The target is a bacterial DUF1653 domain-containing protein.

Target sequence: MENRIFHPGDIVRHFKRERLTEGEKRTNRYLYQIVGPAVHSETREPLMVYQALYGDFGLYVRPYAMFCSEVDHKKYPDVKQKYRFEKV

Starting minibinder sequence: SVRLTDKQERQVYQSVTKLVIKAEQGKLDEALNPVERILKGISLEQALVFVEALIEILENFSYVFSPRDYKHLMRRLKQMRREVKRRLAAAQ

Backbone model:
């Protein structure tokens, strides 16, 4: 559990980074910085807010449990990463 | 080191979700009581990992709770942790 608890400022990689070419891996593509937890104002579902470290540095949000979830290896059988987001 | 199973990890994340939602409804204890039952149904070593993970995660989520709910939440979780530690010590 220790490596699966995210704090503001943590850098994480999305599993699609594993599929980048050598040239693309020299960029920050599919790297994100954790902004922090939030709550959906209507449903009260806990969310994780994170910021892309590439492109236009967009902000993204995902349900907390989904952010922490494992890769669907049936859909992505070639992916070695266990979790959708992992700390760098 | 002691690790949670994949199912137990998912239960940690599910417990966070239920605690946040139930606190908003004024029903925080409805989400806390199932946590106690989970802790009683797994090994003492796993129960300690489980409850310590919840405490750490919910400290990181502290600002999504009212101060009153956060205080109650942490009091209850720390009480559960103390009971698990007491039982671990008694088992030696």
């Amino acid at each position: 559990m220790e490596n699966r608890i995210f704090h503001p400022g943590d850098i994480v990689r999305h599993f699609k980074r594993e599929r980048l070419t050598e040239g693309e891996k020299r960029t920050n593509r599919y790297l994100y910085q954790i902004v922090g937890p939030a709550v959906h104002s209507e449903t009260r579902e806990p969310l994780m807010v994170y910021q892309a470290l590439y492109g236009d540095f967009g902000l993204y949000v995902r349900p907390y449990a989904m952010f922490c979830s494992e890769v669907d290896h049936k859909k992505y059988p070639d992916v070695k990463q266990k979790y959708r987001f992992e700390k760098v | 080191s002691v690790r949670l199973t994949d199912k137990q990890e998912r239960q940690v994340y599910q417990s966070v979700t239920k605690l946040v939602i139930k606190a908003e409804q004024g029903k925080l204890d409805e989400a806390l009581n199932p946590v106690e039952r989970i802790l009683k149904g797994i090994s003492l070593e796993q129960a300690l990992v489980f409850v310590e993970a919840l405490i750490e995660i919910l400290e990181n989520f502290s600002y999504v709770f009212s101060p009153r709910d956060y205080k109650h939440l942490m009091r209850r979780l720390k009480q559960m942790r103390r009971e698990v530690k007491r039982r671990l010590a008694a088992a030696q």

Every structure and binding outcome described here is a computational prediction, not a measurement.

## Round 1: T17I+A53Q

Binder Thr17, in helix 1, rests against target Pro46, while Ala53, in helix 3, touches target Met1. With both mutated, the design is predicted to fall far short of the parent sequence, meaning the best design so far.

No reliable complex emerges, so the new contacts are unknown. Isoleucine may crowd Pro46, or polar glutamine may suit its nonpolar neighbor poorly. Neither mutation is kept.

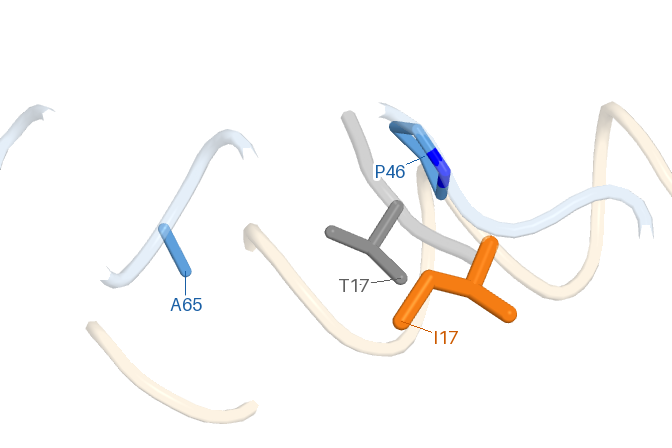
T17I beside target Pro46 and Ala65, with the old side chain in gray, the new one in orange and target residues in blue. These views use one predicted model apiece and draw its polar contacts as dashes; some don't hold up in repeat predictions, and the text doesn't count them.

## Round 2: V49A+I57L

Both mutations lie in binder helix 3, where Val49 touches target Met1 and Ile57 meets target Ile5 and Tyr64. This variant's predicted affinity sinks far below that of the parent sequence.

The binder cannot be placed with confidence, and the pair is dropped. Alanine removes nonpolar surface and leucine moves a side-chain branch, so either could loosen the fit.

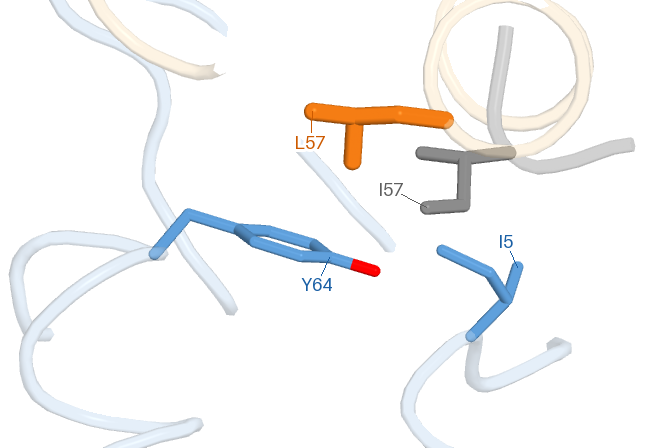
I57L with target Ile5 and Tyr64.

## Round 3: F61I

Binder Phe61, in helix 3, nestles among target Pro37, Pro46 and Tyr64. The computed call on F61I is much worse.

The bound arrangement becomes uncertain, and Phe61 stays. Aromatic rings pack well against proline and tyrosine, and the smaller, branched isoleucine probably cannot span all three partners, although it is also hydrophobic.

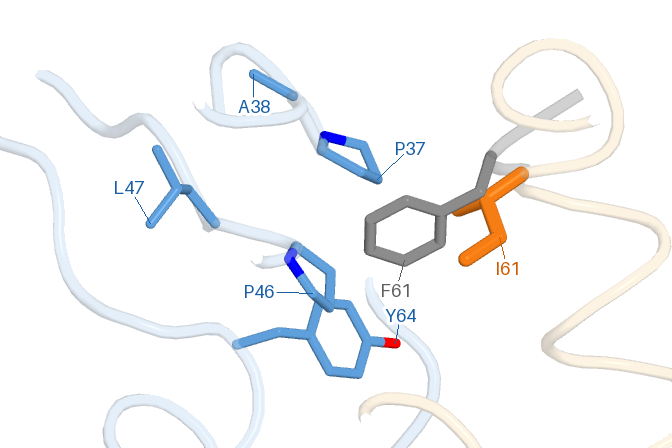
F61I among target Pro37, Ala38, Pro46, Leu47 and Tyr64.

## Round 4: D6Y+N60V

Binder Asp6, in helix 1, forms a salt bridge with target Lys82 near the like-charged Glu70. Binder Asn60, in helix 3, hydrogen-bonds to the backbone of target Phe6. In the prediction, D6Y+N60V underperforms the parent sequence by a wide margin.

It yields no dependable binding geometry and is discarded. The lost salt bridge or a poor fit of the short, branched valine could be responsible.

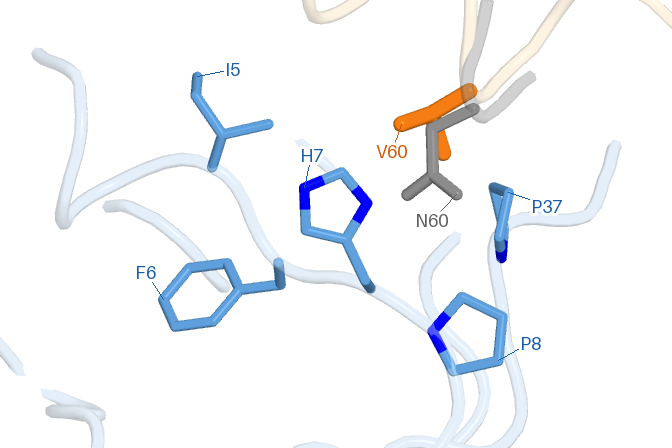
N60V near target Ile5, Phe6, His7, Pro8 and Pro37.

## Round 5: D6H+Y13F

In binder helix 1, Asp6 pairs with target Lys82, and Tyr13 lies across target Met1, Tyr64, Ala65 and Cys68. The affinity of D6H+Y13F is expected to drop below that of the parent sequence.

Its placement is unresolved, and it is set aside. Histidine gives up the negative charge facing Lys82, while phenylalanine loses only a hydroxyl, but this round alone cannot apportion the cost.

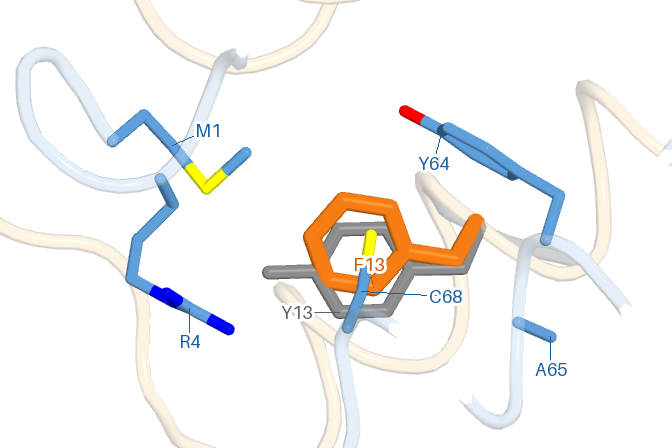
Y13F with target Met1, Arg4, Tyr64, Ala65 and Cys68.

## Round 6: A53M

This mutation lengthens binder Ala53, the helix 3 neighbor of target Met1. The predicted verdict is no real difference.

Met53 reaches target Ile5 instead, and binder Phe61 picks up target Val39, while binder Leu4, Val12 and Tyr13 all lose Met1. The gains and losses plausibly cancel. Ala53 is retained, though the site seems to have room for more.

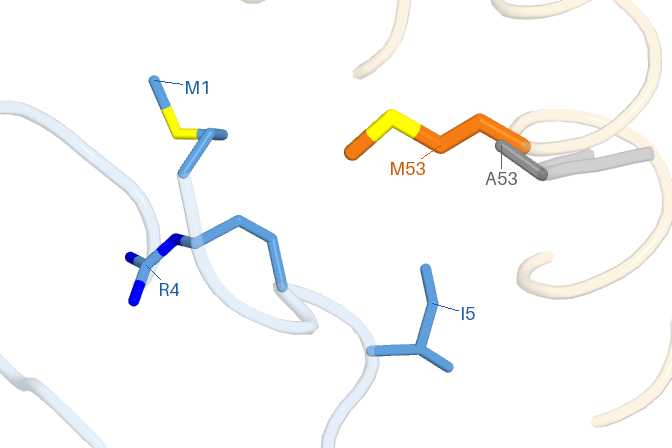
A53M near target Met1, Arg4 and Ile5.

## Round 7: V12W+E24Y

Along binder helix 1, Val12 touches target Met1, and Glu24 lies against target Arg44 in a salt bridge. The mutated pair's computed standing is far behind the parent sequence.

There is no trustworthy complex to inspect, and neither change advances. Tryptophan may be too bulky, and tyrosine cannot supply the charge that complements arginine. Either or both could matter.

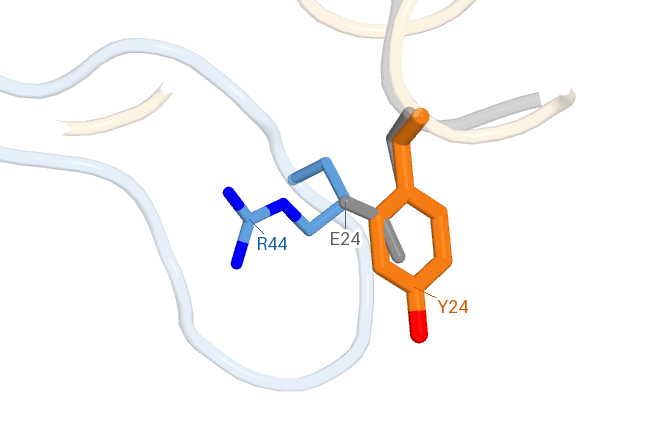
E24Y beside target Arg44.

## Round 8: I57L+F61I

Binder Ile57 and Phe61, one turn apart in helix 3, share target Tyr64. The first also touches target Ile5, and the second Pro37 and Pro46. Modelled affinity for the double mutant falls far beneath that of the parent sequence.

No convincing binding mode appears, so the pair is rejected. F61I was costly alone, and leucine at 57 evidently does not rescue it.

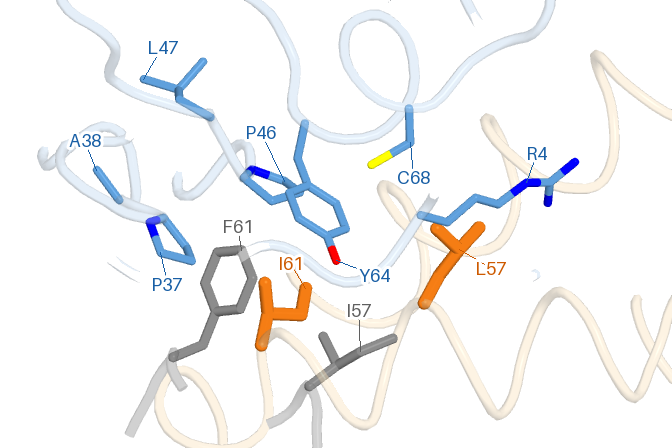
I57L+F61I with target Arg4, Pro37, Ala38, Pro46, Leu47, Tyr64 and Cys68.

## Round 9: F61T

Threonine now replaces the binder ring that sits among target Pro37, Pro46 and Tyr64. The prediction calls F61T far worse.

The binder again lacks a well-defined position, and Phe61 remains. A small polar side chain probably leaves this patch unfilled. Since isoleucine also fares badly, the ring's size and shape appear to matter.

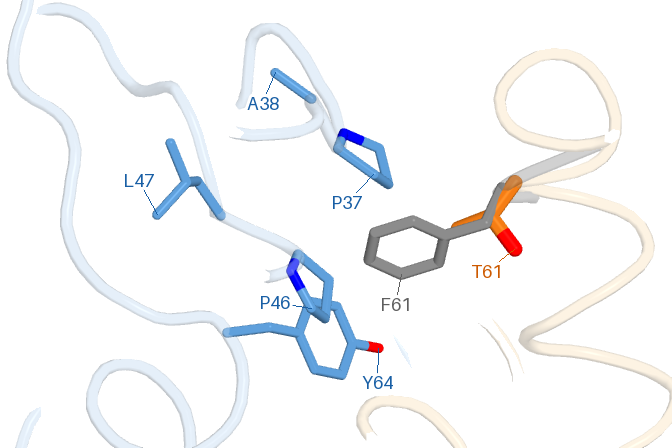
F61T among target Pro37, Ala38, Pro46, Leu47 and Tyr64.

## Round 10: N60M

Binder Asn60, which hydrogen-bonds from helix 3 to the backbone of target Phe6, becomes methionine. This substitution is predicted to outperform the parent sequence by a large margin.

Met60 trades the hydrogen bond for packing against target Phe6 and His7. A hydrogen bond that competes with water may be worth less than the surface covered by a long, flexible, nonpolar side chain. Valine may have lacked that reach in round 4, although D6Y clouds the comparison. N60M joins the parent sequence.

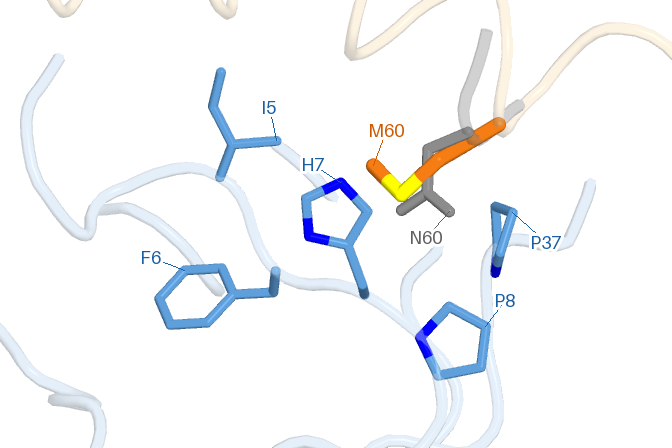
N60M near target Ile5, Phe6, His7, Pro8 and Pro37.

## Round 11: I42M

Ile42 sits in a binder loop and has no lasting contact with the target. The I42M variant's predicted affinity stays about level with the parent sequence.

Methionine does not engage the target either, which likely explains the indifference. Ile42 is kept.

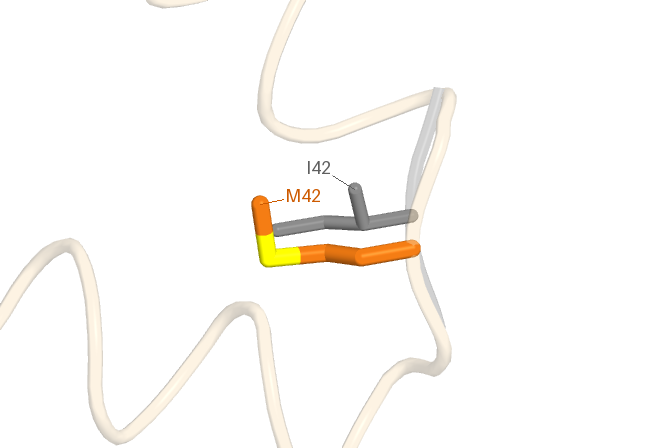
I42M, with no target residue near enough to be drawn.

## Round 12: V20I+V49A

In the current parent sequence, Val20 in helix 1 touches target Pro46, and Val49 in helix 3 touches target Met1. The computed call on this pair is worse.

Ile20 spreads across target Val39, Arg44 and Pro46, but Ala49 loses its hold. Binder Val16 also parts from target Tyr64, and binder Ile21 from target Glu45. Extra bulk at 20 may nudge helix 1, or the trimming at 49 may be the cost. Both valines stay.

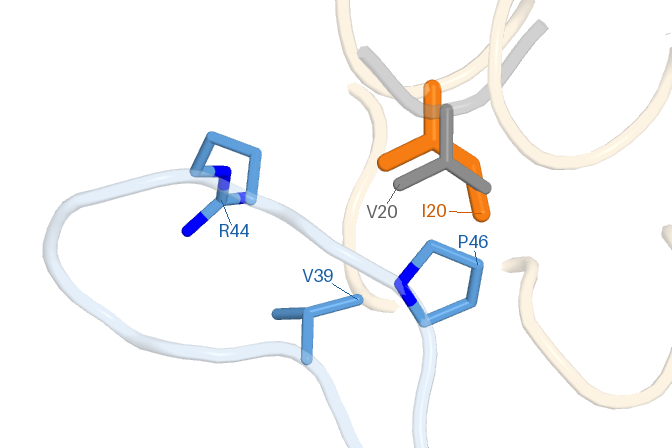
V20I with target Val39, Arg44 and Pro46.

## Round 13: V20E

Glutamate replaces binder Val20, the helix 1 contact with target Pro46. Set against the parent sequence, V20E is predicted to underperform severely.

No credible complex forms in the model, and the mutation is dropped. Despite the nearby target Arg44, the likely problem is a charge pressed against nonpolar surface, where it would lose its surrounding water.

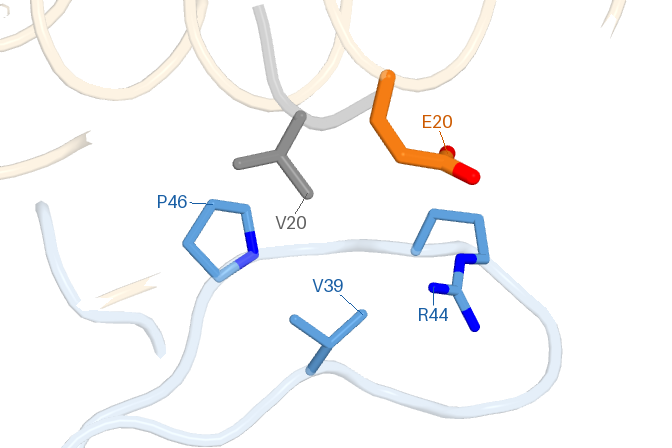
V20E with target Val39, Arg44 and Pro46.

## Round 14: Y13Q+I21W

In binder helix 1, Tyr13 covers target Met1, Tyr64, Ala65 and Cys68, while Ile21 meets target Glu45. This variant's expected affinity sinks below that of the parent sequence.

Gln13 keeps only Tyr64 and Cys68, and Trp21 merely grazes target Thr43, Arg44 and Glu45. Binder Ile57 also loses Tyr64. Poorer packing probably outweighs any relief as binder Arg3 separates from the like-charged target Lys82. Neither mutation can be blamed alone, and neither is kept.

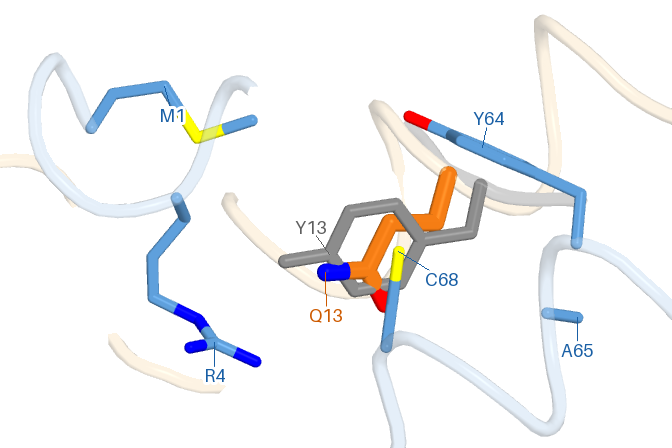
Y13Q with target Met1, Arg4, Tyr64, Ala65 and Cys68.

## Round 15: V16A

Binder Val16 reaches from helix 1 to target Tyr64. For V16A, the predicted verdict is worse.

Ala16 makes no persistent target contact. Valine's extra methyl groups apparently close a gap beside the tyrosine ring, showing how a small contact can matter. Val16 is retained.

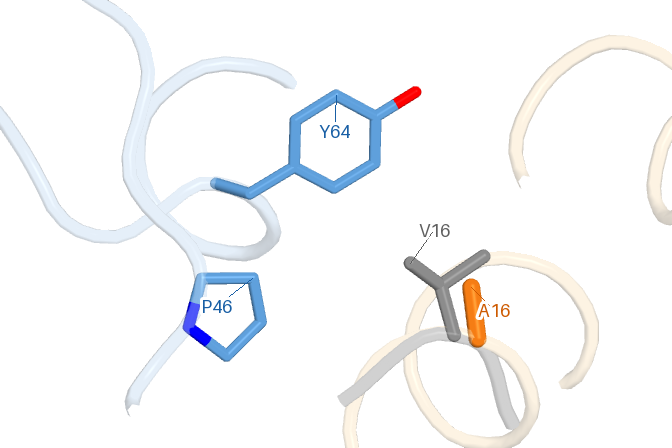
V16A near target Pro46 and Tyr64.

## Round 16: Y13F

Binder Tyr13, lying over target Met1, Tyr64, Ala65 and Cys68, now loses its hydroxyl with no accompanying mutation. In the computed ranking, Y13F roughly matches the parent sequence.

Phe13 keeps those partners and adds target Arg4, which also forms a salt bridge with binder Glu9. Binder Arg3 moves away from target Lys82. The contacts do not explain why these changes bring no gain, and Tyr13 stays. The hydroxyl seems dispensable, which casts suspicion on D6H in round 5, though the parent sequence differed then.

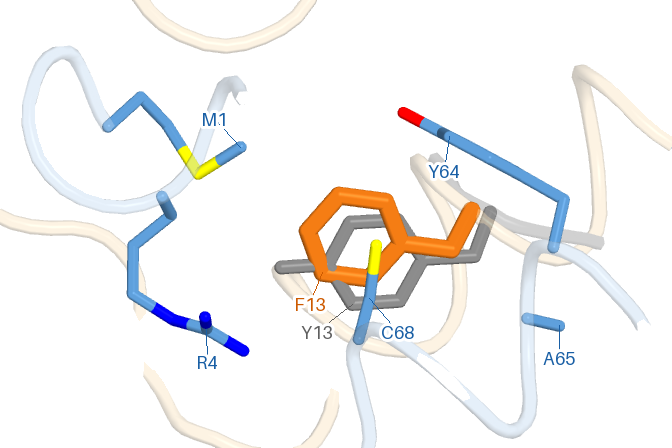
Y13F beside target Met1, Arg4, Tyr64, Ala65 and Cys68.

## Round 17: E56R

Binder Glu56, in helix 3, leans on target Ile5 and hydrogen-bonds to target His7. With its charge reversed, modelled affinity falls below that of the parent sequence.

Arg56 keeps Ile5 but loses the hydrogen bond, and binder Met60 shifts from target Phe6 and His7 to Ile5. Binder Arg3 again leaves target Lys82. Glutamate, which is kept, probably both suits His7 and helps Met60 settle in place.

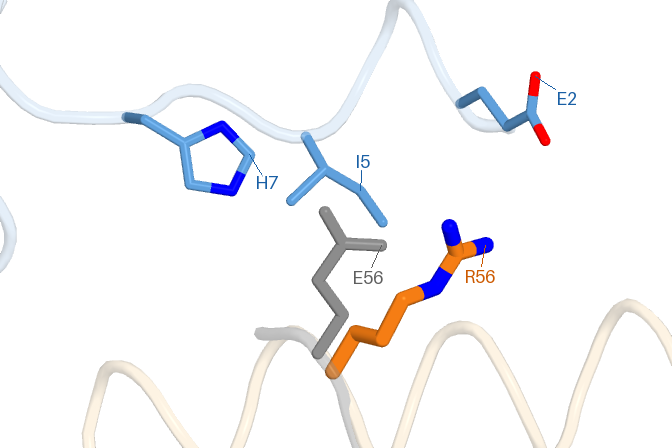
E56R near target Glu2, Ile5 and His7.

## Round 18: Y63F+V64A

In binder helix 3, Tyr63 rests on target Pro37 and hydrogen-bonds to its backbone, while Val64 touches target Val39. The prediction calls this pair far better.

Phe63 gives up the hydrogen bond and lies along target Pro37, Ala38 and Val39. Ala64 makes a backbone hydrogen bond with target Arg44, while binder Ile21 loses target Glu45. A smaller residue at 64 may let the untethered ring settle closer to the strand, but neither mutation is tested alone. Both are carried forward.

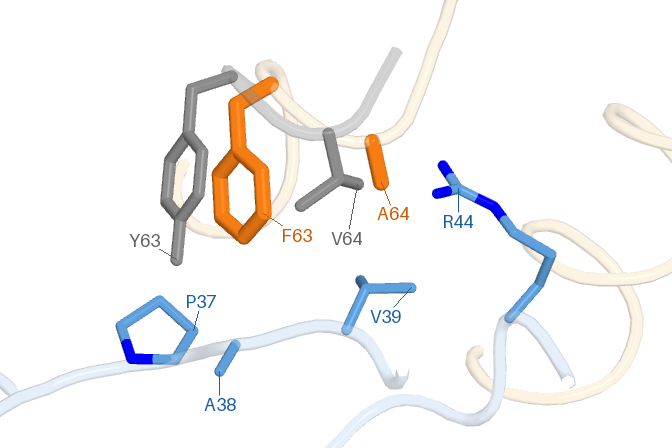
Y63F+V64A with target Pro37, Ala38, Val39 and Arg44.

## What this target wants from a binder

The best design overall is N60M+Y63F+V64A, which has a confidently modelled interface and is predicted to bind far better than the start.

Final sequence: SVRLTDKQERQVYQSVTKLVIKAEQGKLDEALNPVERILKGISLEQALVFVEALIEILEMFSFAFSPRDYKHLMRRLKQMRREVKRRLAAAQ

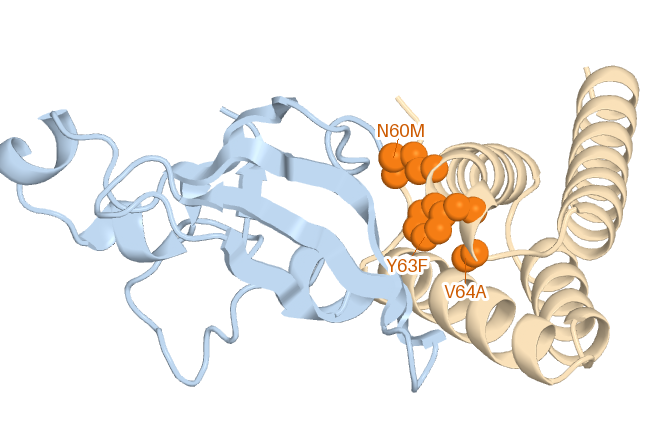
The whole final complex, with the target in pale blue, the binder in pale orange and the side chains changed by N60M+Y63F+V64A as orange spheres.

The predictions favor a nonpolar core over target Pro37, Val39, Pro46 and Tyr64. On the binder, that means phenylalanine at 61, valine at 16 and an uncharged residue such as valine at 20. Position 13 accepts either tyrosine or phenylalanine. Binder Thr17 and Ile57 also belong to this core, although they are only mutated in pairs.

Around the core, the predictions favor methionine at 60 against target Phe6 and His7, glutamate at 56 for His7, and phenylalanine at 63 together with alanine at 64. Acidic residues at 6 and 24, facing target Lys82 and Arg44, look worth keeping, again on the evidence of paired mutations.

The changes to avoid, by these predictions, are shrinking binder positions 16 or 61, putting a negative charge at 20 and reversing the charge at 56. Methionine at 42 or 53 is tolerated but offers no computed advantage.